The starting design is a 68-residue minibinder whose two helices lie against a bacterial aminotransferase of the class III fold, an enzyme that depends on pyridoxal phosphate.

Target: MDSVHVGGIGGTFGGNPVACAAALSVLDIMEDEKLPQRAIQIGEKINTMVKGIMNSCPWISGIRGLGAMQGIVIIDKDHEPDKEHTSRIHQYALENGLIMITAGTDGNVIRTLMPLTIRDNELDQSLEILSNALRVP

Starting design: SIGDLSPAELRAAIDYVEEARSLTEQIIEQMRELIAKGNPKEFLEPMLEAYEKQFDAYSAALDILYAQ

Co-folded model of the target and the binder:
Amino acid sequence: MDSVHVGGIGGTFGGNPVACAAALSVLDIMEDEKLPQRAIQIGEKINTMVKGIMNSCPWISGIRGLGAMQGIVIIDKDHEPDKEHTSRIHQYALENGLIMITAGTDGNVIRTLMPLTIRDNELDQSLEILSNALRVP
Amino acid sequence: SIGDLSPAELRAAIDYVEEARSLTEQIIEQMRELIAKGNPKEFLEPMLEAYEKQFDAYSAALDILYAQ
């Protein structure tokens, strides 16, 4: 058994095989065997939405994560961390009912972790709020 | 399987679950504050319950991982 395989893993955070093995082990411990598939689905939906708006939102540097736990990196026009813009995005989401956490040493990462048991309509609603928040100039 | 994790993989699993649990706890705290303010969005309470169960699941996973 070799845990250093990075190729073929979906999502944005596919470059660290130790993290991938860890995530799979955690999902196996959880009570519902559908949860690993759901975590992957949630992460893929978030990644697809973010990558779909990055051309119109140059402050989005990228998205990284594993499963439902994702981080979106916010930068200014000089490619430096933008804590104040991150705060505006966070506040918008919060005012519309989506709880996210700001993170990173420079305060420029939006962390999201939707419940693995989230229903499809709730996920779609959360993605709409997140998309609108990320577009806040 | 969990019994086949190398020491590095085990540490990474612990770190991941600790991070996910910490993030879950921070989200729970903010949800409770919003609900306590008296203007909850109707979906906040079912979401809070889901996060609380998820926090407990991560705690149980950590117990298993630390026993390795």
């Amino acid at each position: 058994m070799d845990s250093v395989h990075v190729g073929g893993i979906g999502g944005t955070f596919g470059g660290n095989p130790v993290a991938c093995a860890a995530a799979l082990s955690v999902l196996d411990i959880m009570e519902d065997e559908k949860l690993p598939q759901r975590a992957i689905q949630i992460g893929e939906k978030i990644n697809t939405m973010v990558k779909g708006i990055m051309n119109s939102c140059p402050w989005i540097s990228g998205i990284r994560g594993l499963g439902a736990m994702q981080g979106i990196v916010i930068i200014d026009k000089d490619h430096e961390p933008d804590k104040e813009h991150t705060s505006r995005i966070h506040q918008y989401a919060l005012e519309n009912g989506l709880i996210m956490i700001t993170a990173g040493t420079d305060g420029n990462v939006i962390r999201t972790l939707m419940p693995l048991t989230i229903r499809d309509n709730e996920l779609d609603q959360s993605l709409e709020i997140l998309s609108n928040a990320l577009r806040v100039p | 399987s969990i019994g086949d994790l190398s020491p590095a993989e085990l540490r990474a699993a612990i770190d991941y679950v600790e991070e996910a649990r910490s993030l879950t706890e921070q989200i729970i705290e903010q949800m409770r504050e919003l609900i306590a303010k008296g203007n909850p969005k109707e979906f906040l309470e079912p979401m809070l319950e889901a996060y609380e169960k998820q926090f407990d699941a991560y705690s149980a996973a950590l117990d298993i991982l630390y026993a390795q």

The binder's first helix runs from target A22 and V26 past M69 to I101, I99 and L94. Its second helix returns across target G97 and the L113–L116 loop to I29 and M30. All structures and binding effects here are computed and would need testing in the laboratory.

Each candidate is compared with the template, the best design so far. Substitutions always refer to the binder.

## Candidate 1

Tighter or looser binding after D4M, L5Y and I27M?

Result: Looser, by prediction. Binder M27 keeps the isoleucine's contacts with target I99 and I101 and adds T112 and L113. Y5 newly reaches target A22, while position 4 still has no steady partner. These extra contacts do not explain the loss.

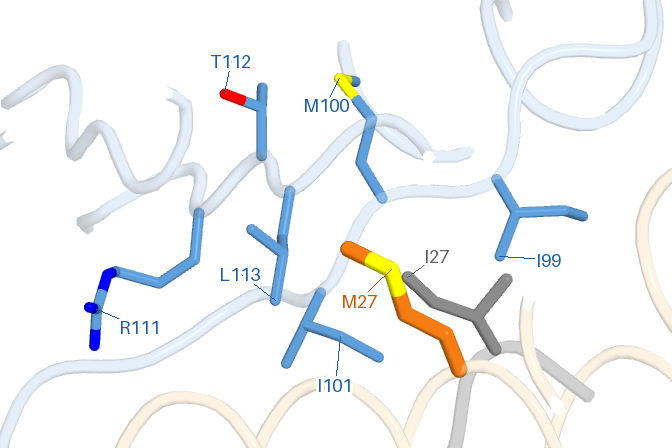
Binder I27M near target I99, I101, T112 and L113, with the old side chain gray, the new one orange and target residues blue. Throughout, dashed lines are the polar contacts of just the one model drawn; the discussion ignores those that don't recur across predictions.

## Candidate 2

Do A13F and Y16M damage binding to the target?

Result: They don't; predicted binding is stable. Binder F13 extends from target A22 to V26. M16 settles against A19 and A22, giving up the tyrosine's contacts, including a hydrogen bond to the target L66 backbone. The pose shifts and binder E19 loses its salt bridge to target R111, so gains may offset losses. The template stays.

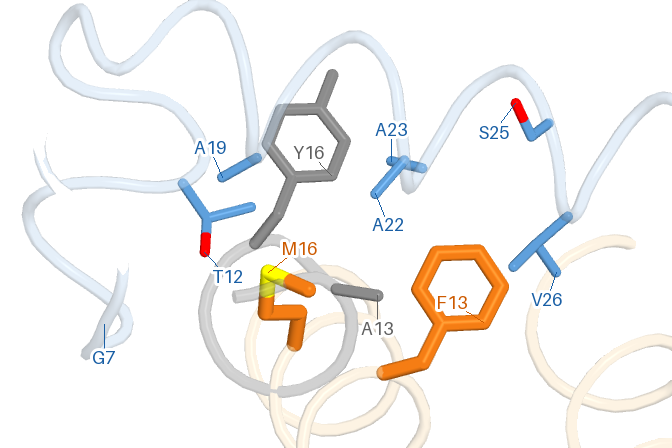
Binder Y16M and A13F near target A19, A22, A23 and V26.

## Candidate 3

Can you tell whether L23Y and L65F harm the interface?

Result: Yes, modelled binding suffers. Binder L23 nestles among target M69, I101, R111 and L113; tyrosine loses L113, perhaps because a flat ring fits less well than a branched chain. F65 gains target V26 without rescuing the pair.

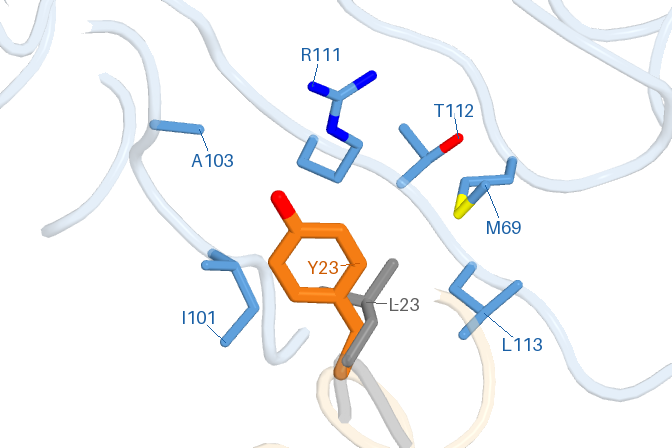
Binder L23Y near target M69, I101, R111 and L113.

## Candidate 4

F43L and L65D would impair recognition of the target. True?

Result: True, in the prediction. Binder F43 rests on target G97, a contact the smaller leucine loses, which may account for the decline. Position 65 has no steady partner before or after.

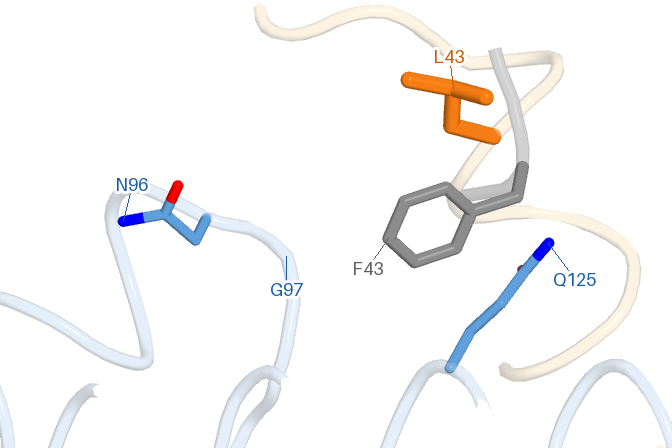
Binder F43L near target N96, G97 and Q125.

## Candidate 5

Is the A12R, Y51F variant predicted to be the better binder?

Result: No, predicted far worse, and no reliable pose emerges. Phenylalanine lacks the hydroxyl with which binder Y51 can hydrogen-bond to the target L113 backbone. Arginine also adds bulk and charge where A12 just grazes target A22. Either could be responsible.

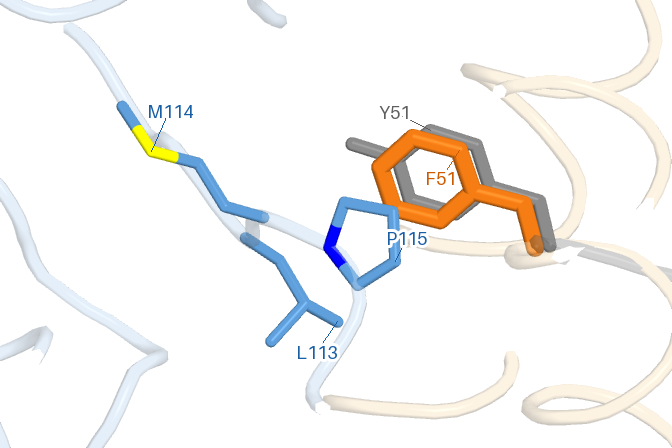
Binder Y51F, laid onto the earlier design's pose, near target L113, M114 and P115.

## Candidate 6

How would P40K and F43R change the interaction?

Result: They are expected to strengthen it. Binder K40 reaches target N96, where proline had no steady contact. R43 keeps the contact with target G97 and adds hydrogen bonds to its backbone, Q125 and S126. Long, polar side chains seem to suit this polar edge. Both substitutions enter the template.

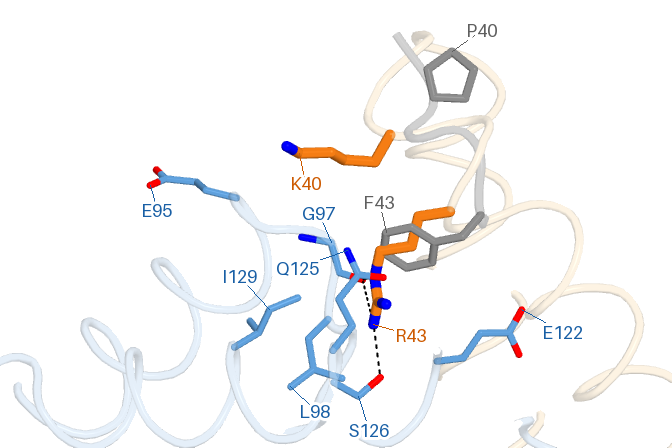
Binder F43R and P40K near target E95, G97, Q125 and S126.

## Candidate 7

Tighter or looser binding after Q30L, L34Q and A61I?

Result: Tighter, as computed. Binder L30 adds target L94 to the glutamine's contact with I99, while Q34 keeps L94 and releases I99. I61 lies against target V26, I29 and M30, a patch alanine hardly reached. Fuller hydrophobic coverage may help, and binder N39 also gains a hydrogen bond to the target L94 backbone. All three are carried forward.

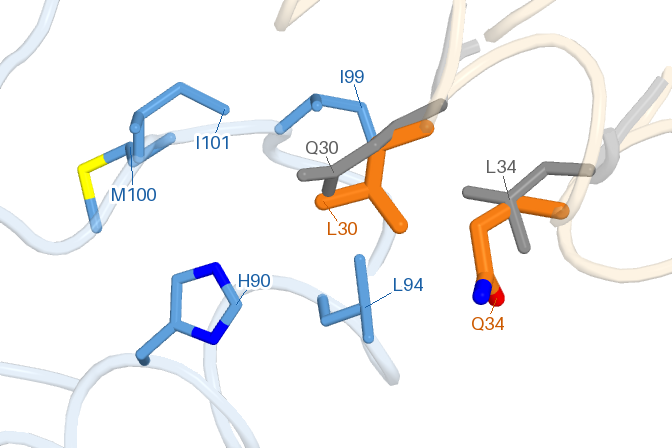
Binder Q30L and L34Q near target H90, L94 and I99.

## Candidate 8

Do A12L and M47D damage binding?

Result: They do; predicted binding suffers badly. Binder L12 presses on target V18 and A19, which alanine only brushed. D47 loses methionine's contact with target P115, and a short, charged side chain is plausibly a poor match for that nonpolar ring.

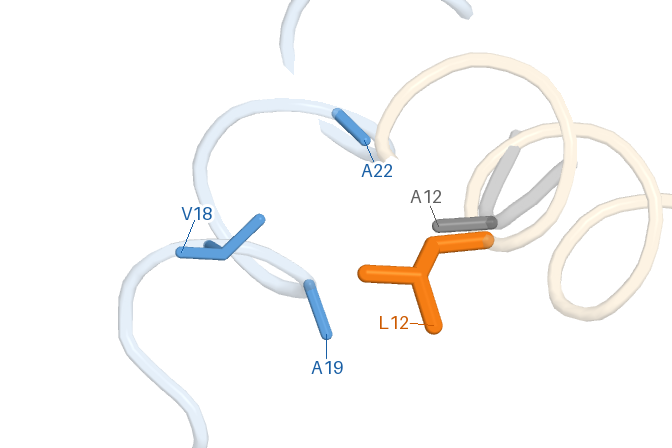
Binder A12L near target V18, A19 and A22.

## Candidate 9

Would E19A, Q34R and A50G harm the interface?

Result: Yes, binding is expected to suffer. Binder A19 cannot form the salt bridge to target R111 and scarcely reaches M69. G50 loses most of its contact with target P115 and may loosen its own helix. R34 still meets target L94, so the other two are the likelier causes.

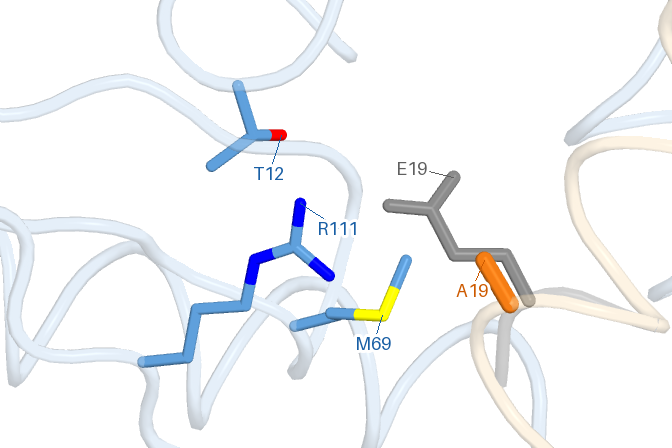
Binder E19A near target T12, M69 and R111.

## Candidate 10

L44A and Y58A would impair recognition. True?

Result: True, modelled recognition is impaired. Binder L44 covers target G97 and I99, and alanine holds neither. Y58 only skims target L113, so its removal may matter less. Binder R43 also ends up near target R119, where like charges could repel.

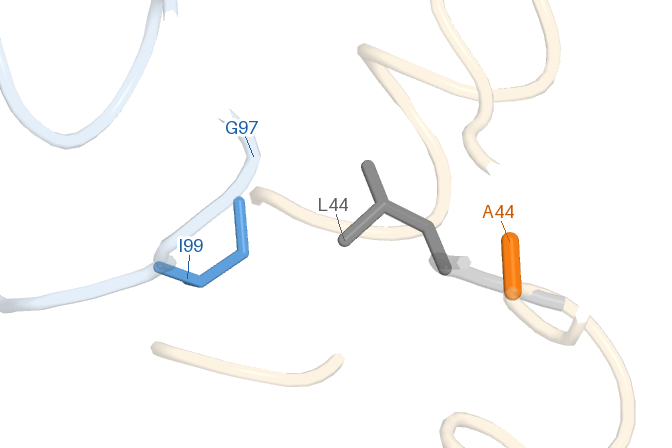
Binder L44A near target G97 and I99.

## Candidate 11

Is the L30Y, R43H variant predicted to bind better?

Result: No, predicted far worse. Binder H43 keeps the backbone hydrogen bond to target G97 but no longer reaches Q125 or S126. Y30 meets target L94 and I99 as leucine does, though its bulk may strain the fit.

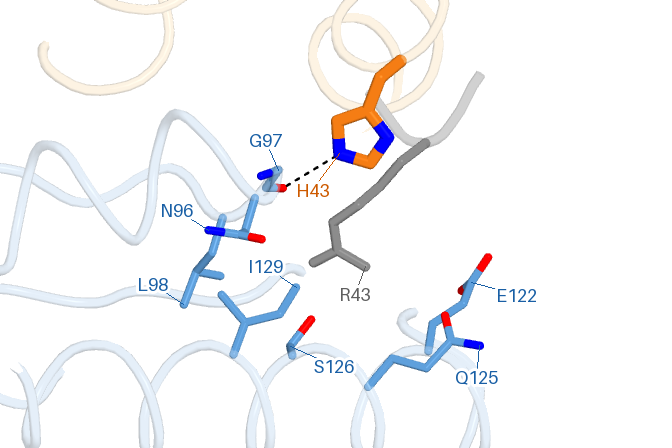
Binder R43H near target G97, Q125 and S126.

## Candidate 12

How would Q34I and R43K change the interaction?

Result: They would greatly weaken it, by prediction. Binder I34 still touches target L94, but K43 retains none of arginine's contacts, and K40 leaves target N96 and G97. Positive charge alone appears insufficient at position 43.

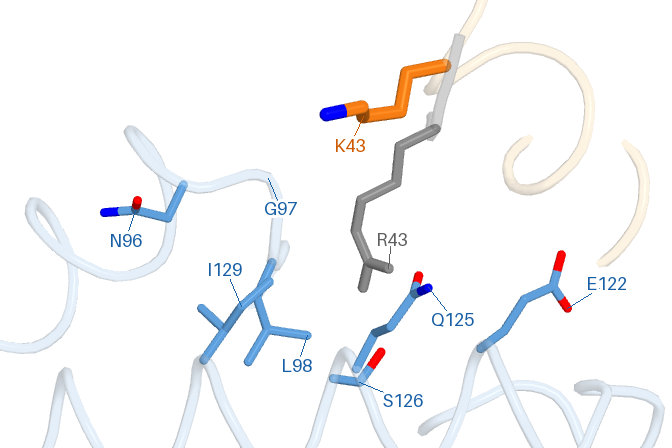
Binder R43K near target G97, Q125 and S126.

## Candidate 13

Tighter or looser binding after A12Y and I27W?

Result: Much looser, as modelled. Binder Y12 leans on target V18, A19 and A22. W27 spreads over target I99–I101 and R111–L113, hydrogen-bonding to the I99 backbone. Yet binder Y16 loses its bond to target L66, and L23 loses I101, suggesting that the large rings displace their neighbors.

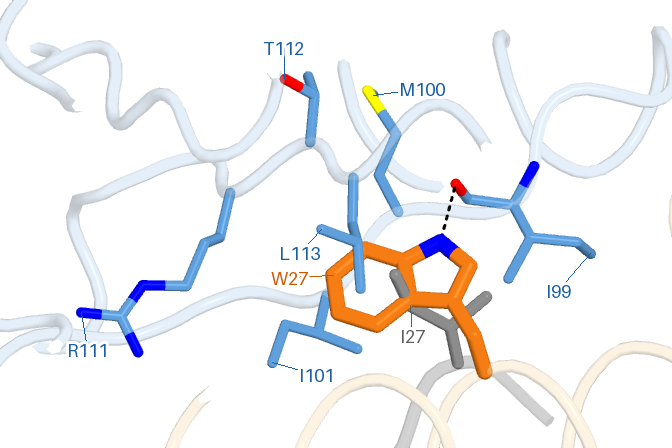
Binder I27W near target I99, I101, R111 and L113.

## Candidate 14

Do L30F and A50W damage binding?

Result: They do; predicted binding falls sharply, leaving no trustworthy pose. In the template, binder L30 sits against target L94 and I99, and A50 against P115. Either site may lack room for an aromatic ring.

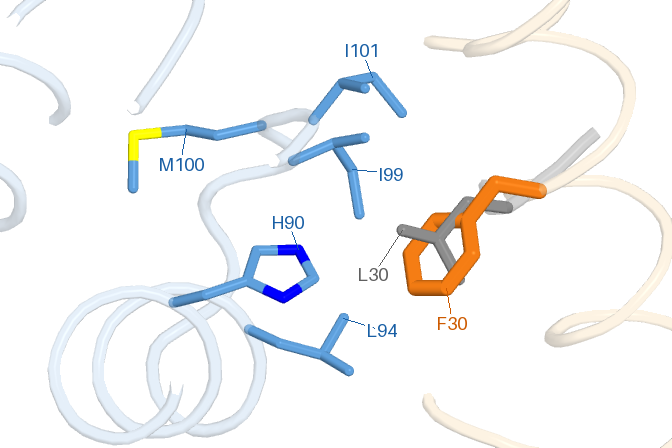
Binder L30F near target H90, L94 and I99.

## Candidate 15

Would A13P, L23G and L30R harm the interface?

Result: Yes, computed binding suffers. Binder G23 all but vacates leucine's place among target M69, I101, R111 and L113, and R30 loses target L94. P13 adds target V26, but proline and glycine both tend to destabilize helices.

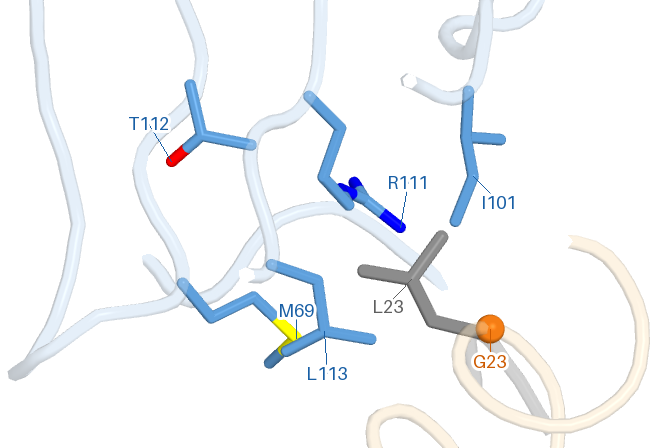
Binder L23G near target M69, I101, R111 and L113.

## Candidate 16

L30Q, R43F and I61A would impair recognition. True?

Result: Not true; predicted recognition stays steady. Binder Q30 loses target L94, and A61 keeps only V26. F43 trades arginine's hydrogen bonds for packing against target E122 and Q125, which may compensate. All three restore starting residues, so the earlier gains cannot be assigned to L30, R43 or I61 alone. The template stays.

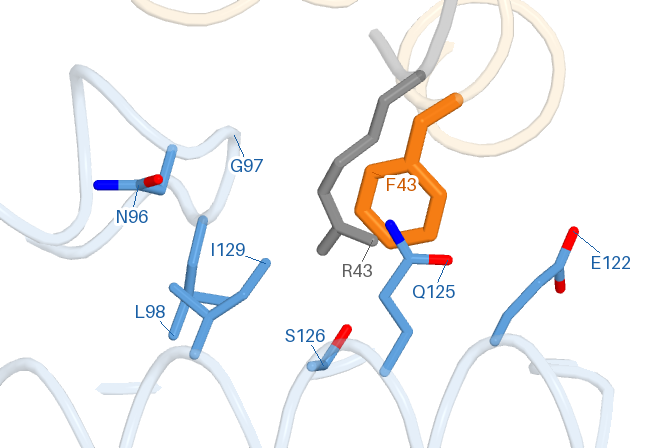
Binder R43F near target G97, E122, Q125 and S126.

## What the predictions favor

The best design is candidate 7, carrying Q30L, L34Q, P40K, F43R and A61I. It is predicted to bind far better than the start, with a confidently modelled interface.

Final design: SIGDLSPAELRAAIDYVEEARSLTEQIIELMREQIAKGNKKERLEPMLEAYEKQFDAYSAILDILYAQ

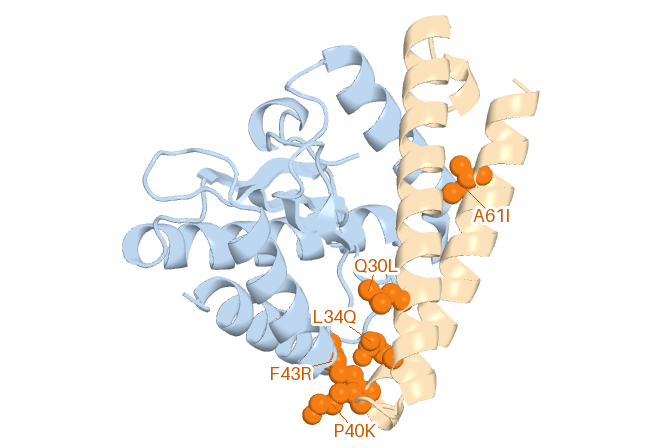
The final complex, with the target pale blue, the binder pale orange and side chains that differ from the start as orange spheres.

Because substitutions came in groups, each preference is an inference. The predictions favor medium-sized hydrophobic side chains at binder 23 and 27, against target M69, I101 and I99, with L44 over G97 and I99 and M47 over P115. They also favor keeping the salt bridge from binder E19 to target R111 and the hydrogen bond from Y51 to the target L113 backbone.

At the polar edge, binder K40 and Q34 appear in both leading designs. Position 43 does best with arginine or phenylalanine reaching target Q125, while leucine, histidine and lysine appear only in weaker candidates. Position 30 accepts leucine or glutamine, and 61 isoleucine or alanine.

The predictions favor keeping alanine at binder 12 and 50, and avoiding aromatic bulk at 23, 27 and 30, glycine at 23 and 50, and aspartate at 47. Added contacts seem to help only when the surrounding interface can accommodate them.